The target is inhibitor of lysozyme (Ivy) from Ancylobacter.

Target sequence: MQAAARLALVLAVGGTLHASPTQAQGTMPARPHLYELISREPYRSTWNRLIAPVLKNDRWLKGARGVWVPLQPVALNGVRVNIYVLCKPTGCVYGKISAIFAADGHRAYGAFRNATGTQILGSPPLAEHKALLAALH

Starting minibinder: STVDEIEALLKKYIGDDKKFMEVVNYAYYKAKELPSLEEGKELFRIMYKYYKKKDGGDDNDEEIEKMMEVWFAQ

Folding the sequences together gives this model.
Amino acid sequence: MQAAARLALVLAVGGTLHASPTQAQGTMPARPHLYELISREPYRSTWNRLIAPVLKNDRWLKGARGVWVPLQPVALNGVRVNIYVLCKPTGCVYGKISAIFAADGHRAYGAFRNATGTQILGSPPLAEHKALLAALH
Amino acid sequence: STVDEIEALLKKYIGDDKKFMEVVNYAYYKAKELPSLEEGKELFRIMYKYYKKKDGGDDNDEEIEKMMEVWFAQ
């Protein structure tokens, strides 16, 4: 039995002023994993729309059933942006996707690479396009 | 052992998509941190067996071994 591993999932609540005197209020929660993010709207519908062009041959993308690749937020035009990176469970060389969601969750951009090449998804602006490609490396 | 503990978690959470994928992701990276290559490969095979059982793709034993060659060579 793993020790509780310090599931530090907690203090997203901004609500608990006295939960932890040091970090409760100033600590940002860990960002959700992609599969958590897309478990709810609008991210679910937006994700499904984003991956539709590649889903037929890469069904693992549905529900984001992959191995996530940790990546630090990047600065795009002066704004820190999360980039979500997943690999196909059989190996990153067989499938890798990077994705950025707009703040409201109704738009997303991505880059998908598999054995046949790289596809850009969602018509990203130039800065996002470059960051999405860089995240595949 | 670490491998036995992680296998127990995979069994425990196979019906809970979110927690199962958390354990799969943990095992994926943990396999490169184990004391020996053989133990790491054992963990990787176990993790992949459970992933395949839960609907993980077209993998077979030969493909899994090729994946491990790539992953552990890095």
């Amino acid at each position: 039995m793993q020790a509780a591993a310090r599931l530090a999932l907690v203090l997203a609540v901004g609500g608990t002023l006295h939960a932890s005197p040091t970090q409760a209020q100033g600590t940002m929660p860990a960002r959700p994993h992609l599969y958590e993010l897309i478990s709810r709207e609008p991210y679910r519908s937006t994700w499904n729309r984003l991956i539709a062009p590649v889903l037929k041959n890469d069904r693992w993308l549905k529900g984001a059933r992959g191995v996530w690749v940790p990546l630090q937020p990047v600065a795009l035009n002066g704004v820190r942006v999360n980039i979500y990176v997943l690999c196909k469970p059989t190996g990153c060389v067989y499938g890798k996707i990077s994705a950025i969601f707009a703040a409201d969750g109704h738009r997303a951009y991505g880059a998908f690479r598999n054995a046949t090449g790289t596809q850009i998804l969602g018509s990203p602006p130039l800065a996002e396009h470059k960051a999405l490609l860089a995240a595949l490396h | 052992s670490t491998v036995d503990e992680i296998e127990a978690l995979l069994k425990k959470y196979i019906g809970d998509d979110k927690k199962f994928m958390e354990v799969v992701n943990y095992a994926y990276y943990k396999a490169k941190e184990l004391p020996s290559l053989e133990e790491g490969k054992e963990l990787f095979r176990i993790m992949y067996k459970y992933y395949k059982k839960k609907d993980g793709g077209d993998d077979n034993d030969e493909e899994i071994e090729k994946m491990m060659e790539v992953w552990f060579a890095q």

All structures and effects described here are computed, and none is measured in an experiment.

Problem: With the starting binder as the template, how does N25V look for binding?

Solution: Poor; predicted binding deteriorates. N25, in the binder's second helix, hydrogen bonds to the backbone of target G66 and W68 and rests against V67 and W68. A valine side chain cannot form those bonds, which probably explains the setback, although the variant cannot be placed reliably on Ivy. The template changes only when a variant beats it, so N25 stays.

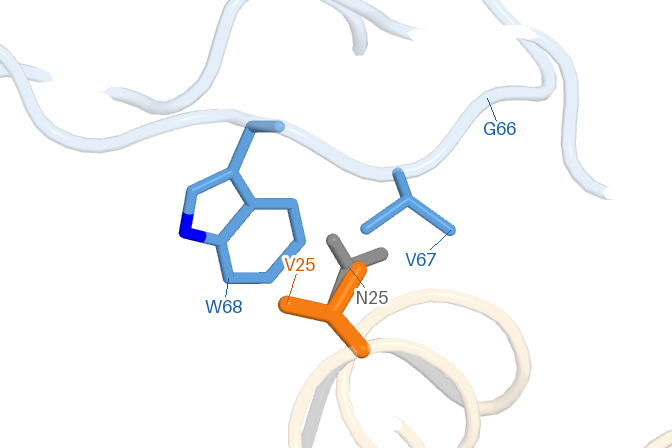
N25V superimposed beside target G66, V67 and W68, with the old side chain gray, the new one orange and target residues blue. Dashes in these pictures mark polar contacts in a single prediction; only those that persist from model to model count as bonds in the text.

Problem: Is M21Q expected to strengthen, weaken or preserve binding?

Solution: Weaken it, by this estimate. One turn from N25, binder M21 lies against target Y35, R65 and G66. Glutamine has similar reach but a polar tip, which is costly to bury without a partner. Its contacts are uncertain, but the result suggests that length alone is not enough here.

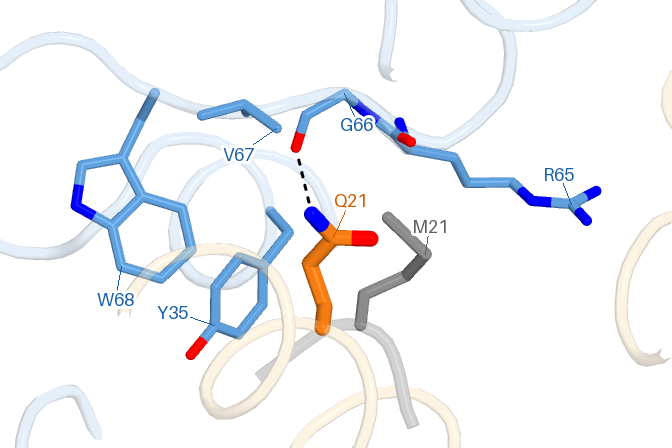
M21Q near target Y35, R65 and G66.

Problem: Is D17P/K18H/Y29F/D59L predicted to bind more strongly than the template?

Solution: No, more weakly, and with no dependable binding arrangement. In the template's second helix, K18 forms a salt bridge with target E36, and Y29 hydrogen bonds to the backbone of target W68. Histidine is mostly neutral and phenylalanine has no hydroxyl, so both links are at risk. Binder D17 only grazes target R65, and the loop residue D59 has no lasting contact, but no single edit can be blamed.

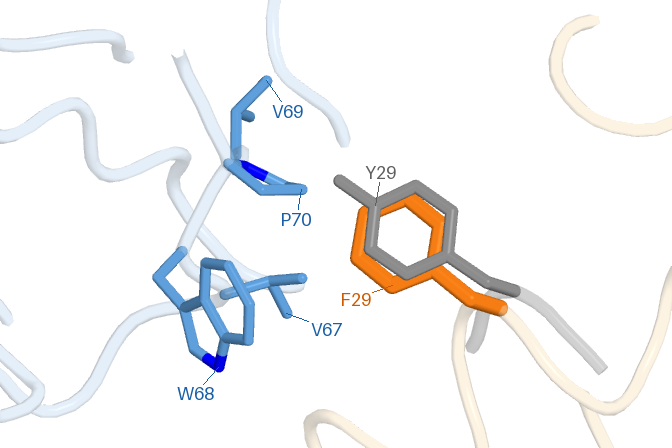
Y29F beside target V67, W68, V69 and P70.

Problem: What is the outlook for K18R/Y28M/N60S/E63I?

Solution: Poor; modelled binding declines. Arginine keeps the positive charge that faces target E36, while methionine replaces an aromatic ring resting on target V67. Binder N60, in a loop, and E63, in helix 4, have no regular partners on Ivy. The missing ring is a plausible cause, though the variant's placement is too uncertain to tell.

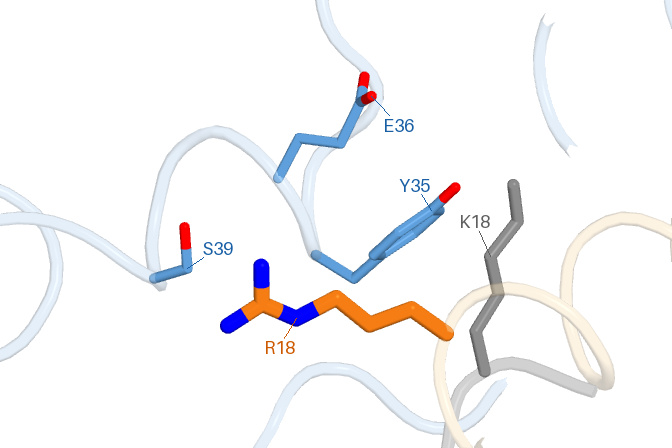
K18R near target Y35, E36 and S39.

Problem: What is the best estimate of how E22D/Y28F/D55S/K66R affects binding?

Solution: It is predicted to weaken it. Binder E22 touches target W68 but sits near the like charge of target E36, and aspartate shortens its reach while staying negative. Y28F keeps the ring and drops the hydroxyl. Binder D55 and K66 only brush target R65 and Y94, respectively. Without a trustworthy model of the new complex, the cause remains open.

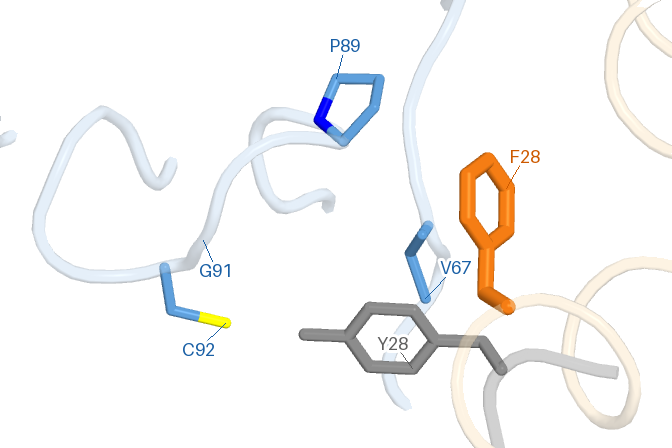
Y28F beside target V67, P89, G91 and C92.

Problem: Does Y28R make a stronger predicted binder than the template?

Solution: No, a weaker one. Binder Y28 offers a broad, flat surface to the nonpolar side chain of target V67. Arginine is flexible and charged, and likely a poorer partner for valine, though where it would settle is unclear.

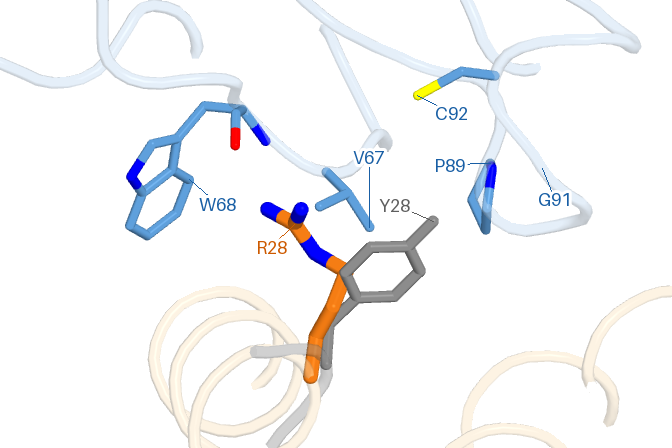
Y28R superimposed near target V67, W68 and P89.

Problem: How does Y28L look for binding?

Solution: Unfavorable; computed binding drops, and no clear docking emerges. Leucine is hydrophobic and might seem a natural neighbor for target V67, but it is shorter than tyrosine and lacks both ring and hydroxyl. Together with Y28R, this suggests that the position needs something more specific than a large or greasy residue.

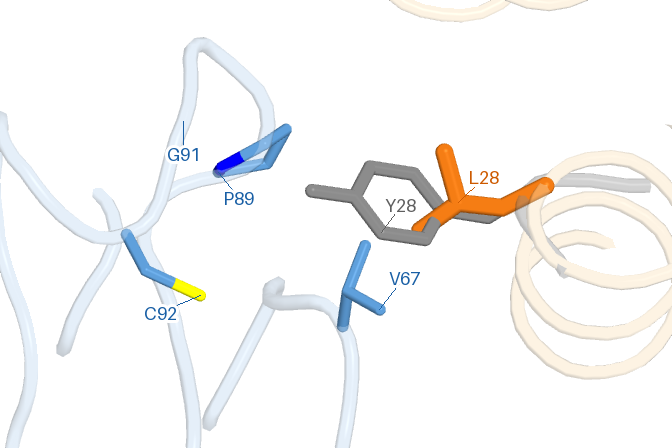
Y28L superimposed beside target V67, P89, G91 and C92.

Problem: Should we expect E5L/K18Q/M21L/Y51L to strengthen, weaken or preserve binding?

Solution: Weaken it, according to the prediction. K18Q removes the charge that pairs with target E36, M21L puts a branched side chain where methionine meets target Y35, and Y51L removes a hydroxyl that bonds to the backbone of target R65. Binder E5, in helix 1, makes no consistent contact. The new geometry is unresolved, and any of these edits could contribute.

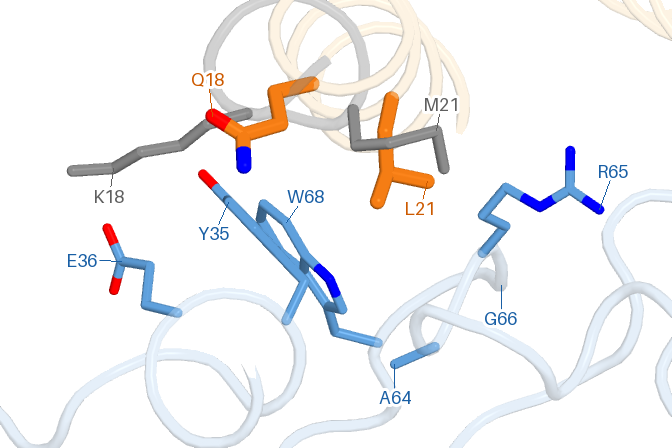
M21L and K18Q near target Y35, E36, R65 and G66.

Problem: Is Y51Q computed to bind more tightly than the template?

Solution: No, less tightly. Y51, in the binder's third helix, spans two target loops, bonding to the backbone of R65 while leaning on P89. Aromatic rings sit well against proline. Glutamine can hydrogen bond too, but probably lacks the reach and flat surface to do both jobs. Its actual contacts cannot be assigned.

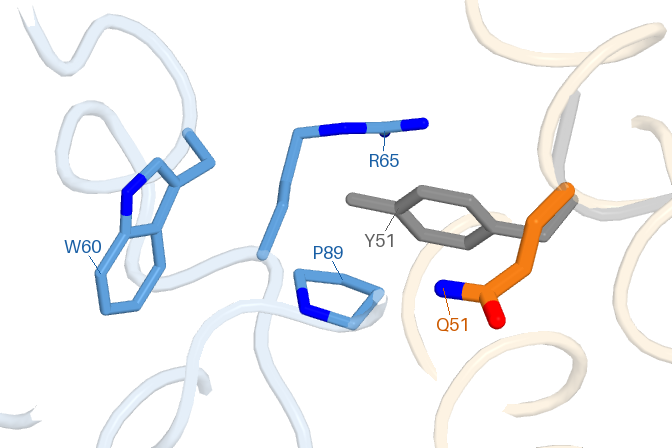
Y51Q superimposed near target W60, R65 and P89.

Problem: What are the prospects for Y28L/F44K/Y48I/M67Q?

Solution: Poor; predicted binding deteriorates. In the template, Y48 touches target P89 and T90, M67 touches T90, and F44 has no stable contact. The variant has no well-defined fit to Ivy. It also includes Y28L, which is unfavorable alone, so it says little about the other three edits.

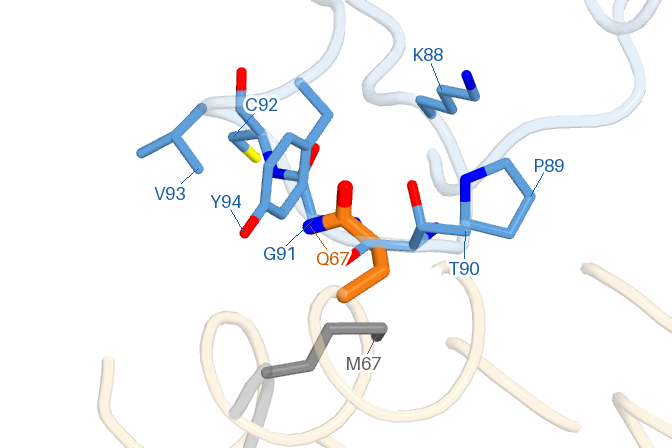
M67Q superimposed beside the target stretch from K88 to Y94.

Problem: Is N25E likely to strengthen, weaken or preserve binding?

Solution: Weaken it, by this estimate. The amide of binder N25 can both donate and accept hydrogen bonds, which suits the backbone of target G66 and W68. Glutamate is longer, charged and normally only an acceptor. As with valine, the resulting complex is ill defined, and both outcomes point to a need for a compact amide.

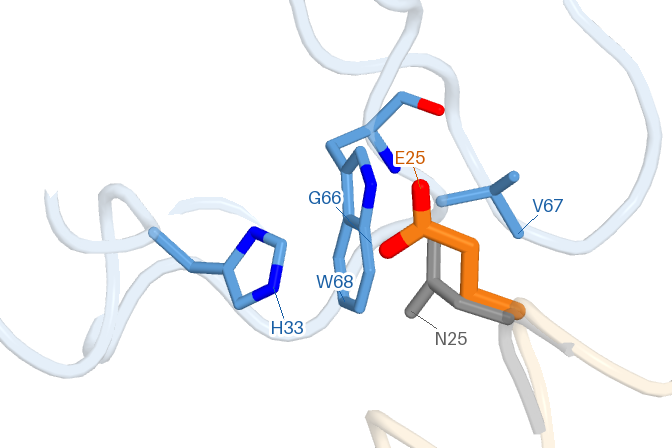
N25E superimposed near target H33, G66, V67 and W68.

Problem: Is Y48L a stronger predicted binder than the template?

Solution: Yes, far stronger in the prediction, and it becomes the template. At this helix 3 position, leucine touches target P89 and T90 just as tyrosine does, but the binder shifts and its M67 now also reaches target G91. A reasonable inference is that tyrosine is too bulky here, and that a smaller nonpolar side chain lets the target loop seat better.

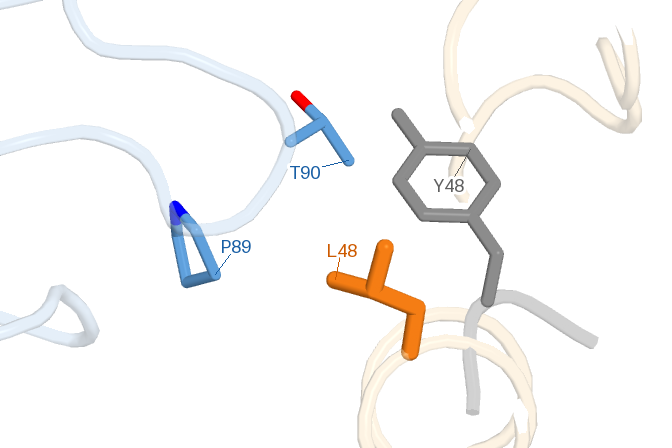
Y48L beside target P89 and T90.

Problem: How does A8E/N25T/G57S/M67Q look for binding?

Solution: Poor; modelled binding falls. Binder T25 keeps the hydrogen bond to the backbone of target W68 but loses the one to G66. Binder Q67 bonds to target T90 and touches Y94, giving up G91, while positions 8 and 57 remain uninvolved. As the binder moves, its Y28 meets target P89, and its D58 and D59 form salt bridges with target R59 and K88, respectively. The lost backbone bond may outweigh these gains, in line with the other edits at position 25, but this variant does not isolate it.

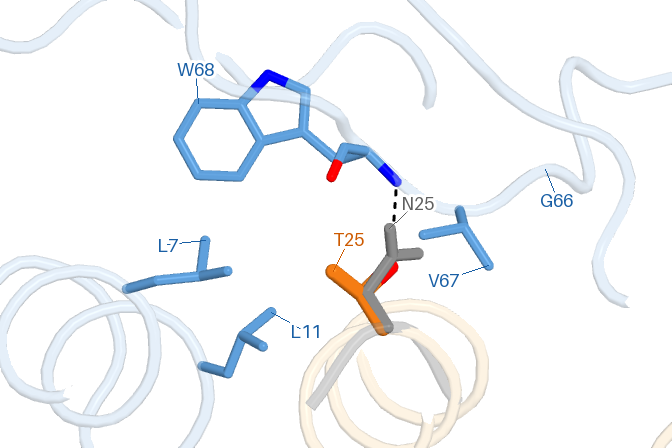
N25T superimposed beside target G66, V67 and W68.

Problem: What is the best estimate of how W71F affects binding?

Solution: It is predicted to strengthen it, so W71F joins Y48L in the template. Neither ring at this helix 4 position makes a persistent target contact in this comparison, so the effect seems indirect. The binder repositions, bringing its Y28 and M47 against target P89, while L48 loses target P89 and M67 loses target G91. The smaller ring may allow a better seating, but the contacts do not fully explain the gain.

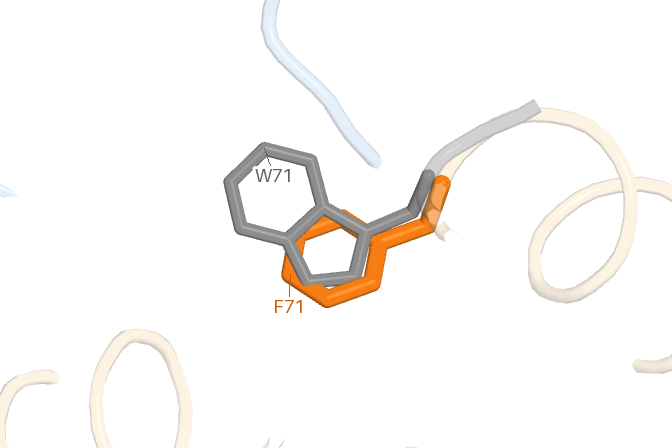
W71F with old and new side chains superimposed and no target residue close enough to draw.

Problem: Is Y13R/E22K/L48Y/Y51N expected to bind more strongly than the template?

Solution: No, far more weakly, with no convincing placement on Ivy. Lysine at 22 could relieve repulsion from target E36, but the template's E22 also hydrogen bonds to target Y35 and touches target L11. L48Y undoes a large gain, and Y51N removes the ring spanning target R65 and P89. Binder Y13, in helix 1, has no regular contact. With those likely liabilities at 48 and 51, the charge reversal cannot be judged separately.

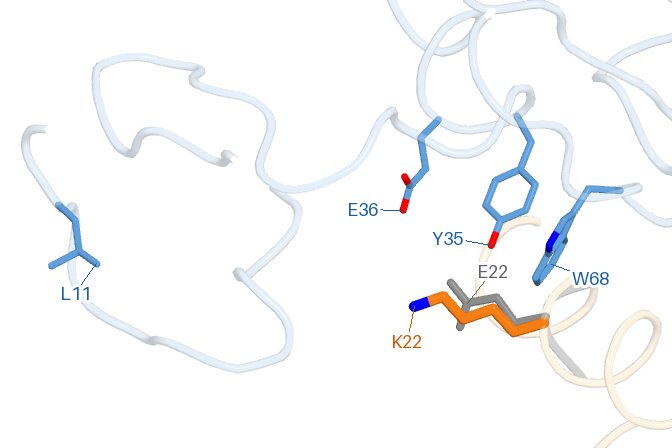
E22K near target L11, Y35, E36 and W68.

Problem: What is the outlook for K18I/M47V/L48Y/K66W?

Solution: Very poor; predicted binding deteriorates sharply. In the template, K18 lies along target Y35 and E36, M47 and L48 meet target P89 and T90, respectively, and K66 skims target Y94. The new contacts cannot be established. Tyrosine's return at 48 is again a natural suspect, though shortening M47 or removing the charge at 18 may add to the loss.

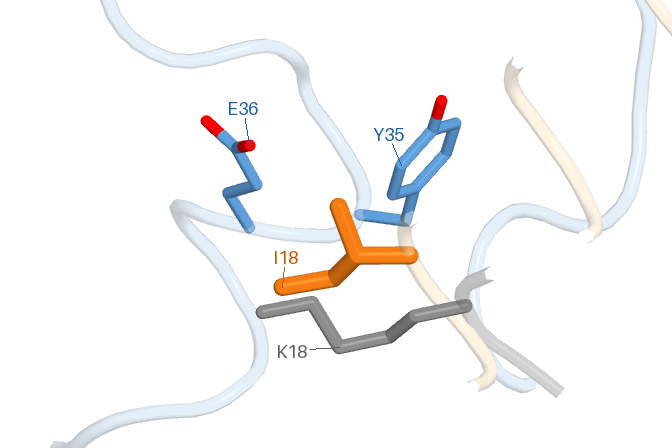
K18I beside target Y35 and E36.

Problem: Should we expect K18R/K30Q/F44Y/D55F to strengthen, weaken or preserve binding?

Solution: Strengthen it, by this estimate, and all four edits enter the template. In helix 3, F44 only grazes target P89 and T90, whereas Y44 rests on T90 and uses its added hydroxyl to bond to that residue's backbone. D55F trades a salt bridge with target R65 for a ring lying against it. Binder R18 keeps contact with target Y35 and E36, and Q30, like K30, has no lasting partner.

The binder also shifts, so that its Y28 touches target G91 and bonds to the backbone of C92, while binder V24 and M47 leave target P89. This variant alone cannot divide the credit among its edits.

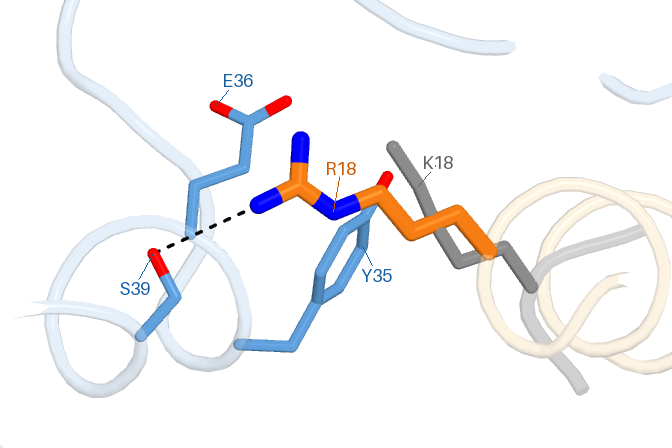
K18R alongside target Y35, E36 and S39.

Problem: Does Y28L/P35G/M67Q/E69D make a stronger predicted binder than the template?

Solution: No, a far weaker one, whose position on Ivy is uncertain. Binder Y28 now touches target V67, P89 and G91 and bonds to the backbone of C92, a combination leucine cannot supply. M67Q puts a polar group where methionine meets target T90 and Y94. Binder P35 and E69 have no regular contacts, although glycine could loosen the loop at 35. Y28L probably contributes, given its earlier result alone.

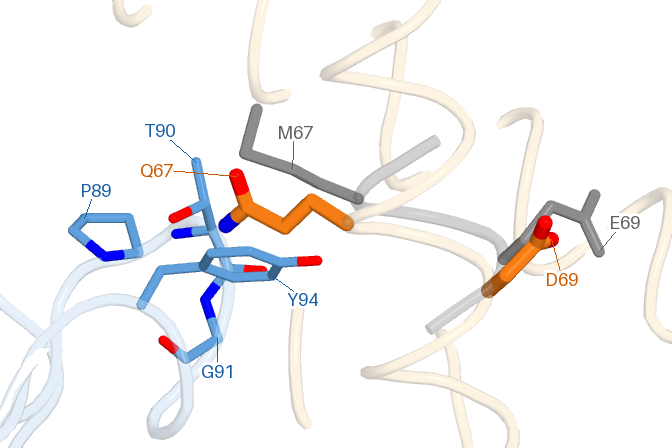
M67Q and E69D superimposed near target P89, T90, G91 and Y94.

Problem: How does F55D look for binding?

Solution: Very poor; computed binding drops steeply, even though aspartate restores the salt bridge with target R65. The binder moves, its Y28 loses target G91 and the C92 bond, and its Y44 no longer rests on target T90. Binder V24 and M47 regain target P89, and Y44 bonds to that proline's backbone, but these do not compensate.

This single edit shows that F55 matters in this template. An aromatic ring can lie favorably against arginine, whereas an exposed salt bridge competes with water, and the ring may also hold the binder where Y28 fits best.

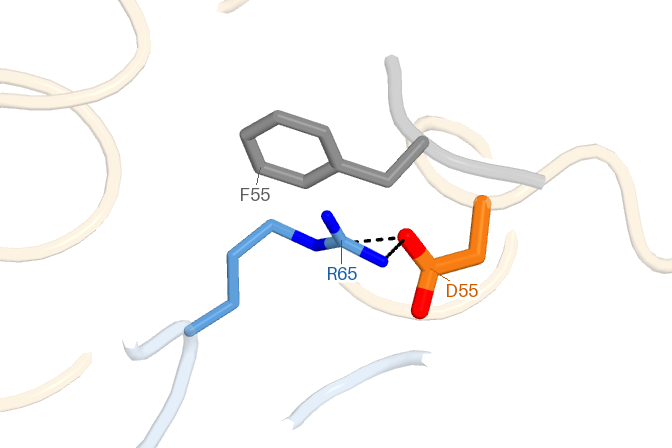
F55D beside target R65.

The best design of the series carries K18R/K30Q/F44Y/Y48L/D55F/W71F. It is predicted to bind far better than the start, and its interface is modelled with confidence.

Final sequence: STVDEIEALLKKYIGDDRKFMEVVNYAYYQAKELPSLEEGKELYRIMLKYYKKKFGGDDNDEEIEKMMEVFFAQ

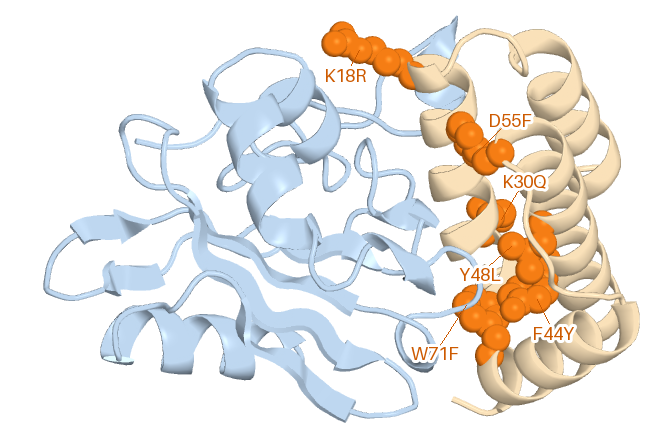
The final complex, with Ivy pale blue, the binder pale orange and side chains that differ from the start as orange spheres.

The predictions favor a binder that grips two Ivy segments, R65 to W68 and P89 to Y94, through backbone hydrogen bonds and closely fitted side chains. On binder helix 2, single edits support asparagine at 25 for the backbone of target G66 and W68, tyrosine at 28 to bridge both segments, and methionine at 21 against target R65 and G66. Binder R18, E22 and Y29 add contacts, though none is tested alone.

On helix 3, the favored residues are a compact leucine at 48 against target P89 and T90, tyrosine at 51 between target R65 and P89, and phenylalanine at 55 against R65. Binder Y44 adds a bond to the backbone of target T90, with its separate value untested. On helix 4, M67 and V70 provide nonpolar contact with target Y94, and phenylalanine, which ends up touching target G91, is preferred to tryptophan at 71.

The predictions argue against tyrosine at 48, glutamine at 21 or 51, aspartate at 55, and the replacements tried for N25 and Y28. They also caution against choosing a design for its salt bridges, since on this surface shape and well-placed bonds to the backbone appear to matter more.